# A nanobody interface on a ParB/Sulfiredoxin domain protein

## The surface beneath the nanobody

The nanobody covers a patchwork of helices, loops and a short stretch of strand on a ParB/Sulfiredoxin domain-containing protein from *Pseudomonas*, where charged side chains lie among hydrophobic ones. All structures here are computed, and the effect of each mutation is inferred from the modelled interface without experimental measurement.

Target sequence: MEHGYQIALRPICEVLQSEQVDPVNVTMLRESIIRAGHWLEPIIVERSQGIVMDGNHRFNAALQLGLKRVPCIQLDYTDPRVCVRHWQTGQAFEVARIFTTIARGEIFPYKTTRHAFDPALPVVAIPLEHLYA

Starting nanobody sequence: QVQLQESGGGLVQAGSSLRLACAATGSLSIFRYMGWYRQAPGKQRGMVAIIASGGSTNYADSVKGRFTISRDNAKNTVYLQMNSLKPEDTATYYCHALEDNPLSSDLYGPEYWGQGTQVTVSS

Backbone model:
């Protein structure tokens, strides 16, 4: 695996949406995934609870497609390869707020957090038919 | 508006090589992914090779070890080197590009498709 990221196929029921999504963008993503016939970008999740770091729109597209598993990269927020910032200001985002918000059964408004990854995330090419099982 | 033009297709014998080129009308730096797809008559379009803006690549299993995707940023061109061609590689090959969305890594920008170039491999 390039740059040490590990890809795992995770049951979609174990993934927790973390932000609201734009339904028009979800539709556009779903259509693009169908046309490609392959899943291209892993969803990045917090390892222990499956809280989405990056890929809330892709997660929703996967639900609409009826997928049973999604390609994921699983990271802890202490991993130096990930950082999270406020979307609008670029200032550091308090990780504890993410855990407390999700623990309340809530999710953030659209465009609240922005996660950055270094080194760059890999591309995968997993056929969609492999994700229905 | 971006346009993609494929070239390099043709009729060749099994075991031969071809090099496809896909020229973009603008800088490749705006693209998150570029790649090649192919469609044979009566079949669904399928991925052949993808190259990401950071240079990482991925290939369909049927072409691994035989095909190589590369890019030349100075010429705004992506290439597909196809070696050891087989009759089952016969298809229309399409160039594909997906723009990056500068506002979110979670979203894609517009996508573009070329008109296709025919590759025919005779036995």
């Amino acid at each position: 695996m390039e740059h040490g990221y590990q890809i795992a196929l995770r049951p979609i029921c174990e993934v927790l949406q973390s932000e609201q999504v734009d339904p028009v963008n979800v539709t556009m993503l779903r259509e693009s995934i169908i046309r490609a016939g392959h899943w291209l970008e892993p969803i990045i999740v917090e390892r222990s609870q499956g809280i989405v770091m990056d890929g809330n729109h892709r997660f929703n597209a996967a639900l609409q497609l009826g997928l049973k598993r999604v390609p994921c990269i699983q990271l802890d927020y202490t991993d130096p390869r990930v950082c999270v910032r406020h979307w609008q200001t670029g200032q550091a985002f308090e990780v504890a707020r993410i855990f407390t918000t999700i623990a309340r059964g809530e999710i953030f408004p659209y465009k609240t957090t922005r996660h950055a990854f270094d080194p760059a995330l890999p591309v995968v090419a997993i056929p969609l038919e492999h994700l229905y099982a | 508006q971006v346009q993609l033009q494929e070239s390099g297709g043709g009729l060749v014998q099994a075991g031969s090589s071809l090099r496809l080129a896909c020229a973009a009308t603008g800088s490749l730096s705006i693209f998150r992914y570029m790649g090649w797809y192919r469609q044979a008559p009566g079949k669904q379009r399928g991925m052949v090779a993808i190259i990401a803006s950071g240079g990482s690549t991925n290939y369909a299993d049927s072409v691994k070890g035989r095909f190589t995707i590369s890019r030349d940023n100075a010429k705004n061109t992506v290439y597909l080197q196809m070696n050891s061609l087989k009759p089952e590689d016969t298809a229309t090959y399409y160039c594909h590009a997906l723009e990056d969305n500068p506002l979110s890594s979670d979203l894609y920008g517009p996508e573009y498709w070329g008109q296709g170039t025919q590759v025919t491999v005779s036995s």

Residues are numbered sequentially along each chain, not by an antibody scheme, and all mutations are in the binder.

In the starting model, binder Arg32 and Tyr33 of CDR1 meet target Glu41, while CDR2 lies against target Leu40, Val123 and Ala125. CDR3 runs from target Trp87, past the segment from Asp54 to Arg58, to the helix bearing Ser32 and Arg35. Each mutant is built on the best design so far, initially this one, and compared with it.

## The CDR2 edge and the helical contacts

Predicted binding after S56H remains comparable. Binder Ser56 in CDR2 only grazes target Glu2 and Val123, and histidine finds no lasting partner. Binder Ile50 and Asn58 lose some packing without evident cost, suggesting a tolerant edge. The mutation is not kept.

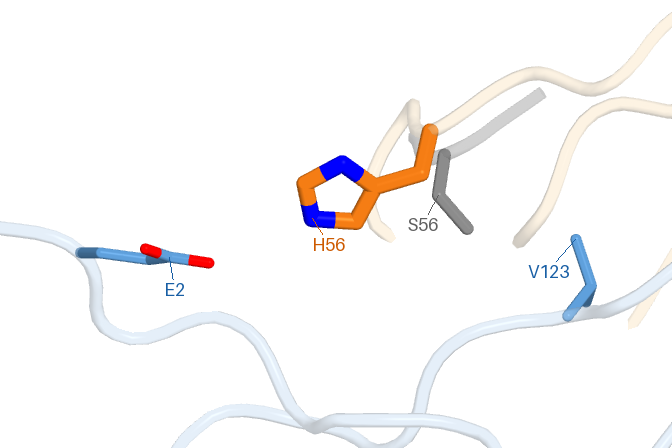
S56H beside target Glu2 and Val123, with the old side chain in gray, the new one in orange and target residues in blue. Only one of the repeated predictions is pictured each time, with dashes for its possible hydrogen bonds; a bond that most other predictions lack is treated as absent in the text.

Following E111W, modelled binding is reduced. Binder Glu111 in CDR3 hydrogen-bonds to target Ser32 and forms a salt bridge with Arg35. Tryptophan is bulky and lacks the negative charge, which probably explains the decline, although the mutant cannot be placed reliably on the target.

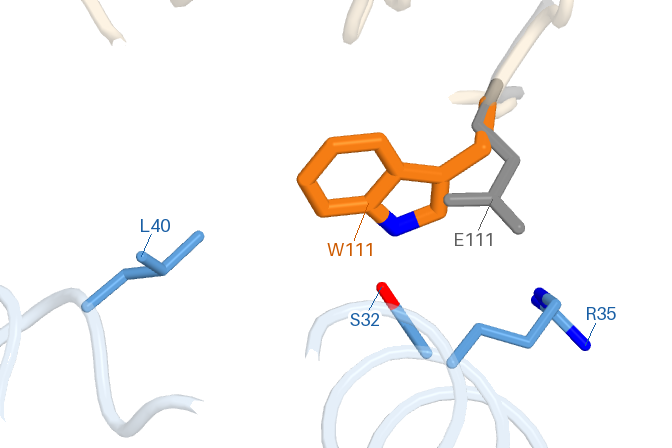
E111W near target Ser32, Arg35 and Leu40, with the mutant laid onto the earlier design's pose.

With S105G+E111R, predicted affinity worsens sharply and the binding orientation becomes uncertain. Glycine removes the hydroxyl through which binder Ser105 in CDR3 bonds to target Asp54, while arginine at 111 would face target Arg35 with a like charge. Either could contribute, and neither is kept.

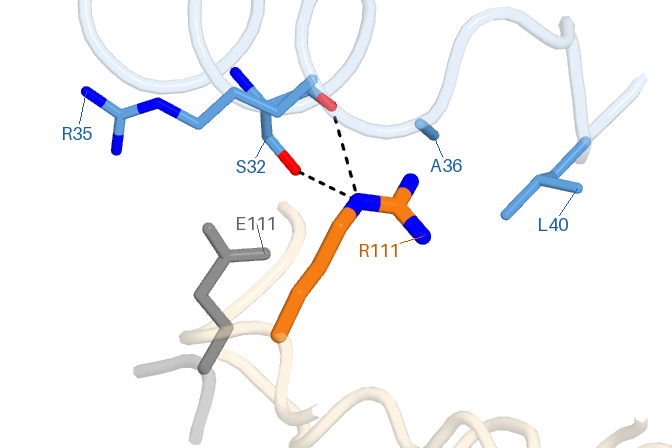
E111R with target Ser32, Arg35, Ala36 and Leu40.

## Target Glu41 and the surrounding loops

R32Y falls far below the best design so far in predicted binding. Binder Arg32 forms a salt bridge with target Glu41, which neutral tyrosine cannot reproduce. No dependable complex emerges, suggesting that this charge pair helps to position the nanobody.

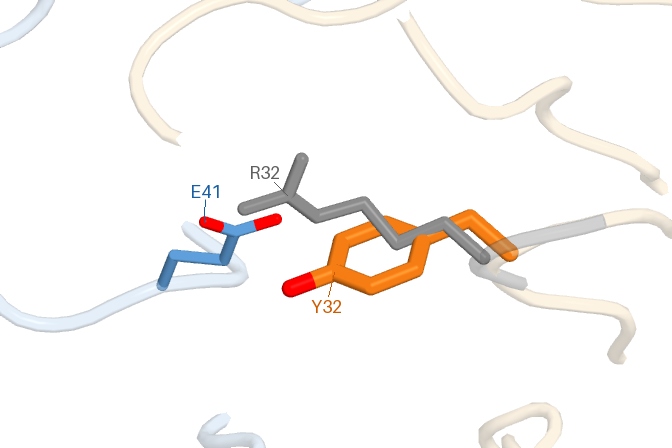
R32Y beside target Glu41.

I50L+S105N appears neutral for modelled binding. In CDR2, binder Ile50 packs against target Leu40, whereas leucine only brushes Leu40, Val123 and Ala125. Asparagine at 105 exchanges the hydrogen bond to target Asp54 for one to the backbone of target His115, and binder Arg32 adds packing against Glu41. These gains and losses may offset each other, and the pair is not retained.

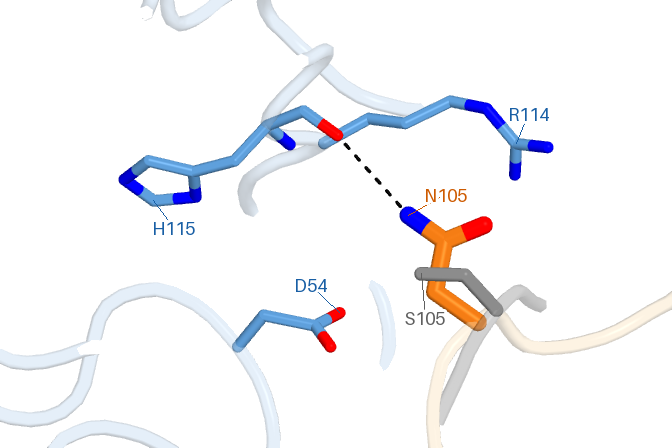
S105N among target Asp54, Arg114 and His115.

Computed binding after G54D stays much the same. Binder Gly54 in CDR2 has no persistent contact, and aspartate merely skims target Ala120, which offers no complementary charge. Binder Asn58 loses its packing against target Ala125, and the starting design stands.

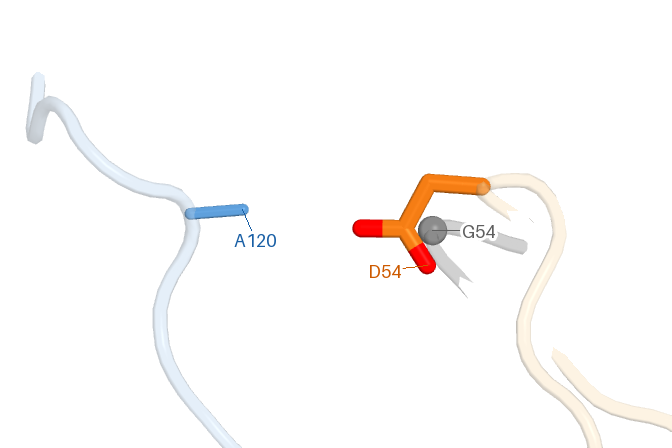
G54D near target Ala120.

Following I30N+S56T, predicted binding is essentially unaltered. Binder position 30 in CDR1 makes no stable contact with either side chain. Threonine, with its extra methyl group, packs against target Val123, which Ser56 only grazes, while binder Tyr33 replaces Ile50 against target Leu40. Packing seems merely redistributed, and the pair is set aside.

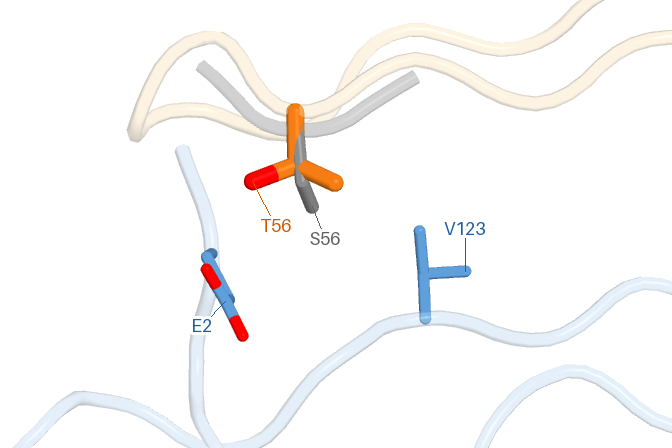
S56T with target Glu2 and Val123.

For R32W+L103I, expected affinity drops steeply. Tryptophan removes the charge that binder position 32 presents to target Glu41. Binder Leu103 in CDR3 has only glancing contact with target Trp87, Lys111 and Arg114, so the lost salt bridge is the likelier cause, but the model settles on no trustworthy pose.

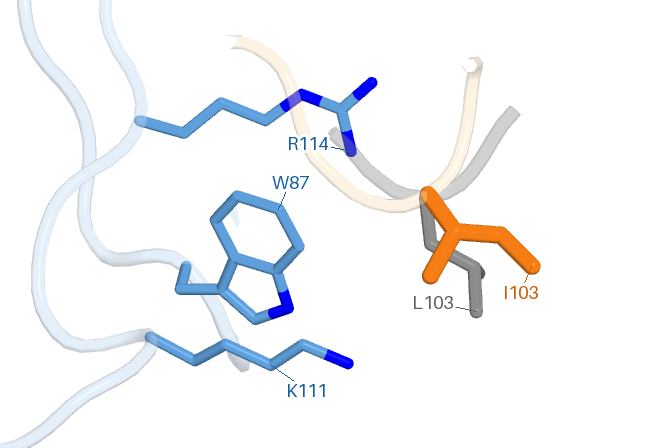
L103I, from R32W+L103I, near target Trp87, Lys111 and Arg114.

The prediction places R32Y+L103I far below the best design so far, again without a reliable orientation. R32Y alone suffices for a large decline. Isoleucine at binder position 103 does not rescue it, and its own effect remains unknown.

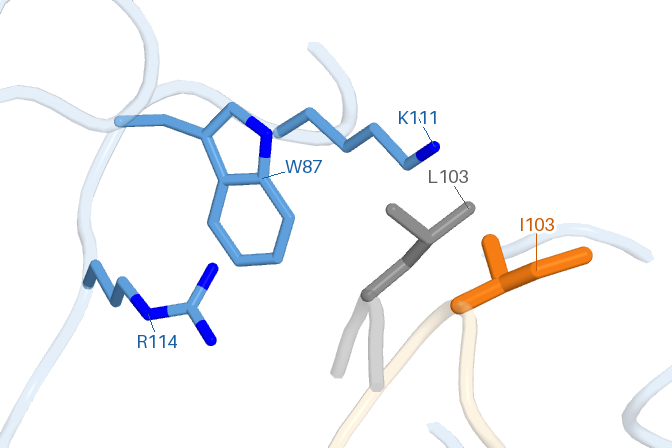
L103I, from R32Y+L103I, near target Trp87, Lys111 and Arg114.

R32I seems to hurt modelled binding severely, and the placement of the nanobody is unresolved. Isoleucine is short and nonpolar, with nothing to offer the carboxylate of target Glu41. Since aliphatic and aromatic replacements both fare poorly, the loss probably reflects the missing arginine more than any particular new shape.

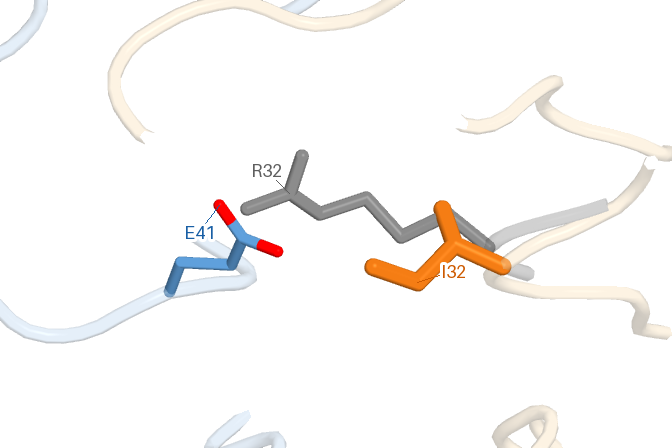
R32I beside target Glu41.

## The middle of CDR3 and the neighbouring loops

Predicted binding after L103P remains comparable. Proline rests against target Trp87 and Arg114, which leucine scarcely reaches, and binder Arg32 gains packing against target Glu41. The loop accommodates the rigid ring, but closer packing brings no clear benefit and the mutation is not kept.

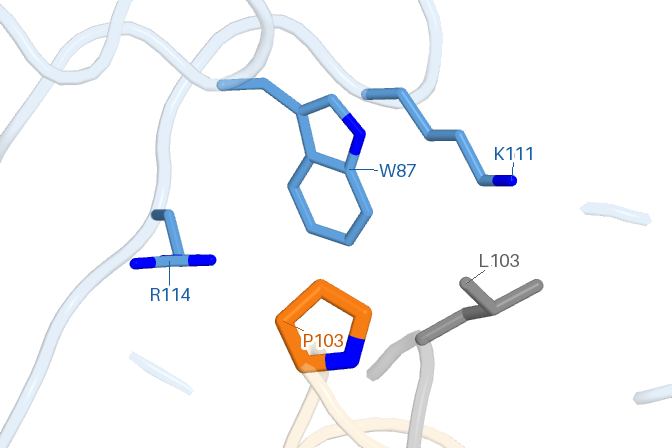
L103P with target Trp87, Lys111 and Arg114.

Following S105T+D106S, computed binding is reduced. Binder Asp106 in CDR3 hydrogen-bonds to the backbone of target Gly55, Asn56 and His57 and to the His57 side chain, and pairs with Arg58, despite lying near the like-charged Asp54. Short, neutral serine is unlikely to sustain this network. Threonine keeps the hydroxyl at 105 but adds a branch, and without a firm pose the two effects cannot be separated.

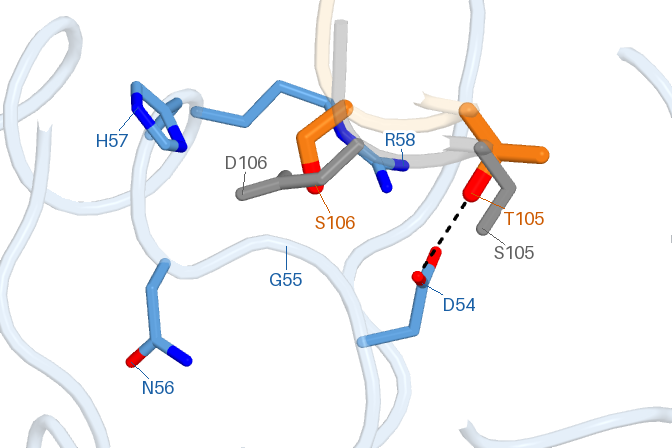
S105T+D106S against target Asp54, Gly55, Asn56, His57 and Arg58.

With S53N+G54D, predicted affinity is maintained. Binder position 53 in CDR2 has no steady partner as serine or asparagine, and the new aspartate again just reaches target Ala120. This turn appears peripheral, and the pair is not adopted.

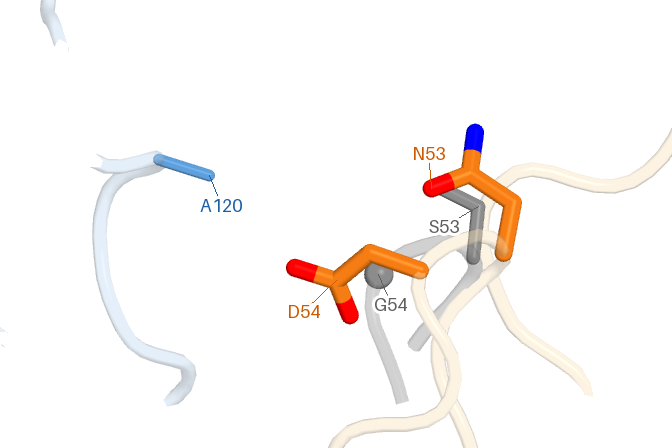
S53N+G54D near target Ala120.

R32D+S105R ranks far below the best design so far in modelled binding, with no credible placement. Aspartate at binder position 32 would repel target Glu41. Arginine at 105 might pair with target Asp54, but it is much longer than serine and would also lie near target Arg114. Its individual effect is unresolved.

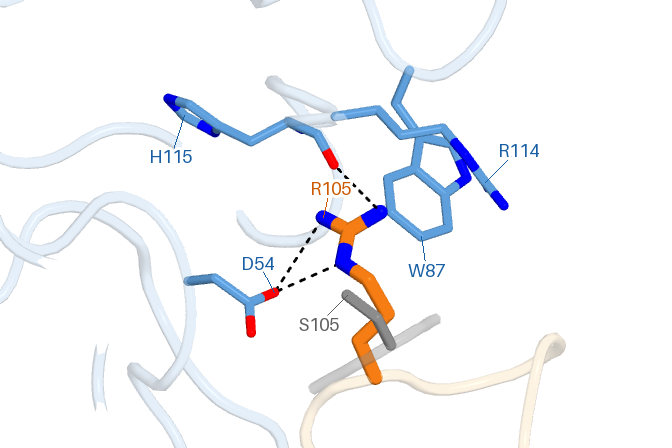
S105R among target Asp54, Trp87, Arg114 and His115.

R32H+P102E appears to weaken predicted binding. Histidine is shorter than arginine and mostly uncharged, so it is probably a poor partner for target Glu41. Glutamate could in principle attract target Arg114, which binder Pro102 in CDR3 lightly touches, but the pose is too uncertain to tell. The starting design remains in place.

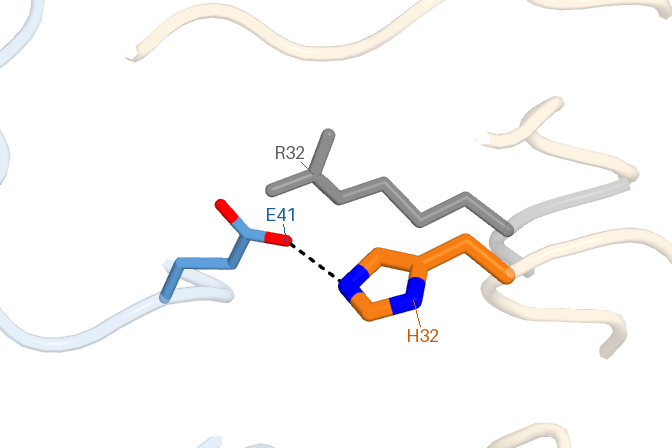
R32H beside target Glu41.

## The flanks of CDR3 and their contacts alongside CDR1

Predicted binding after L98R improves greatly. Binder Leu98, near the start of CDR3, has no sustained contact, whereas arginine reaches target Glu41 and forms a salt bridge. Binder Tyr33 loses its hydrogen bond to Glu41 and shifts its packing from target Val123 to Leu40, while binder Ala52 and Ser56 settle against target Val123 and Pro122, respectively. Binder Asp106 also no longer crowds target Asp54. The added charge pair plausibly drives the gain, helped by this repacking, and L98R is carried forward.

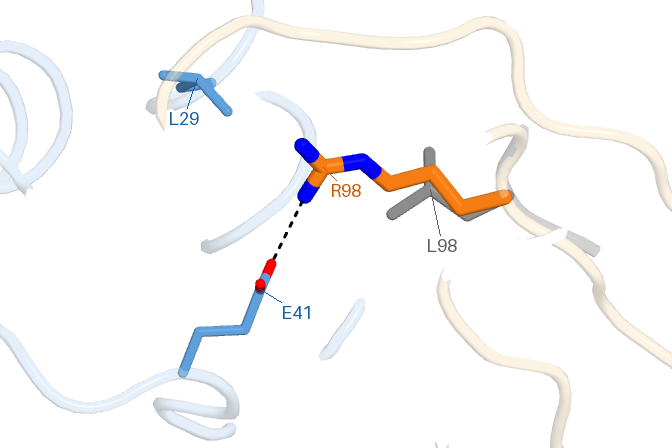
L98R with target Leu29 and Glu41.

Following Y33R+L103E, modelled binding is enhanced further. Binder Tyr33 packs against target Leu40 and Glu41, whereas arginine forms a salt bridge with Glu41. In this background, binder Leu103 packs against target Trp87 and bonds through its backbone to Arg114. Glutamate keeps the Trp87 contact and gives up that bond, but packs against target Lys111 and pairs with its charge.

Binder Arg98 now leaves Glu41 and hydrogen-bonds to target Ser32. It lies close to target Arg35, as binder Arg32 does to target Arg58, and binder Ala52 and Tyr108 lose some packing. The new salt bridges apparently outweigh these costs, though neither mutation can be credited alone. Both are carried forward.

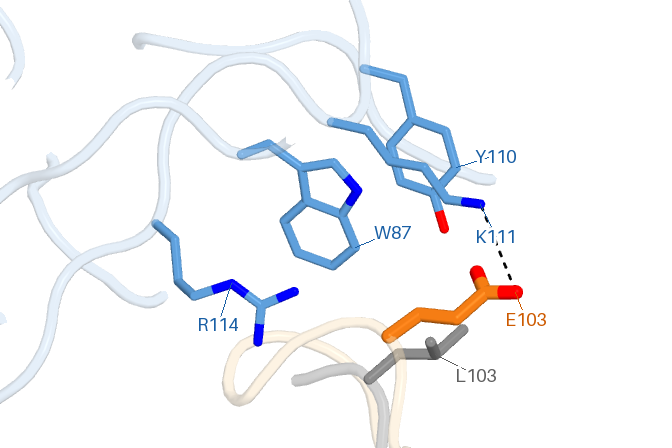
L103E among target Trp87, Tyr110, Lys111 and Arg114.

With G109S, expected affinity worsens. Binder Gly109 in CDR3 grazes target Met28, while serine makes no lasting contact. Elsewhere, binder Asp106 gains a hydrogen bond to the backbone of target Arg58 and binder Tyr108 packs against Met28, but framework Met47 loses its backbone hydrogen bond and packing with target Ala36. The loop may need the conformational freedom of glycine, although the contacts do not establish this. The mutation is not kept.

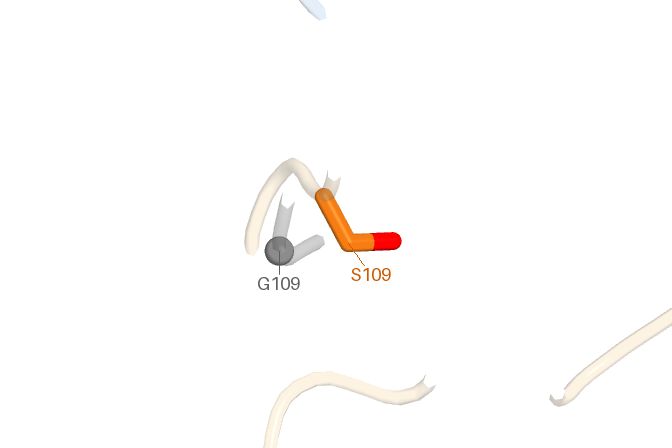
G109S, with no target residue close enough to be drawn.

## The interface as a whole

The best design overall carries Y33R+L98R+L103E. Its interface is modelled with confidence, and its predicted binding is far better than that of the starting nanobody.

Final sequence: QVQLQESGGGLVQAGSSLRLACAATGSLSIFRRMGWYRQAPGKQRGMVAIIASGGSTNYADSVKGRFTISRDNAKNTVYLQMNSLKPEDTATYYCHAREDNPESSDLYGPEYWGQGTQVTVSS

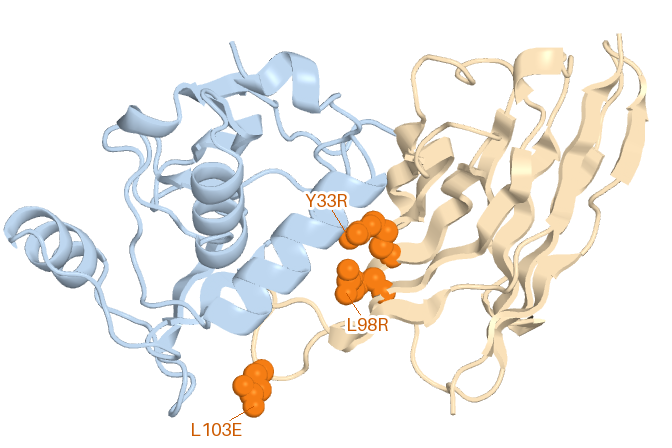
The final complex, with the target in pale blue, the binder in pale orange and side chains that differ from the start as orange spheres.

The predictions favor long, positive side chains around target Glu41. Binder Arg32 and Arg33 pair with it in the final model, and Arg98, the only mutation to give a gain when made alone, reaches either Glu41 or target Ser32 depending on its neighbours. They also favor acidic residues opposite the target's basic ones: binder Glu103 at Lys111, Asp106 at Arg58 and the adjoining backbone, and Glu111 at Arg35. The evidence for positions 33, 103 and 106 comes from paired mutations.

Hydrophobic packing supports these charges, with binder Met47 and Ile50 against target Leu40, and binder Tyr108 against target Leu29. A small polar residue suits binder position 105, while the tested changes at 30, 53, 54 and 56 make little difference. The predictions argue against replacing binder Arg32, placing a bulky neutral or positive side chain at 111, removing the carboxylate at 106, or exchanging Gly109 for serine.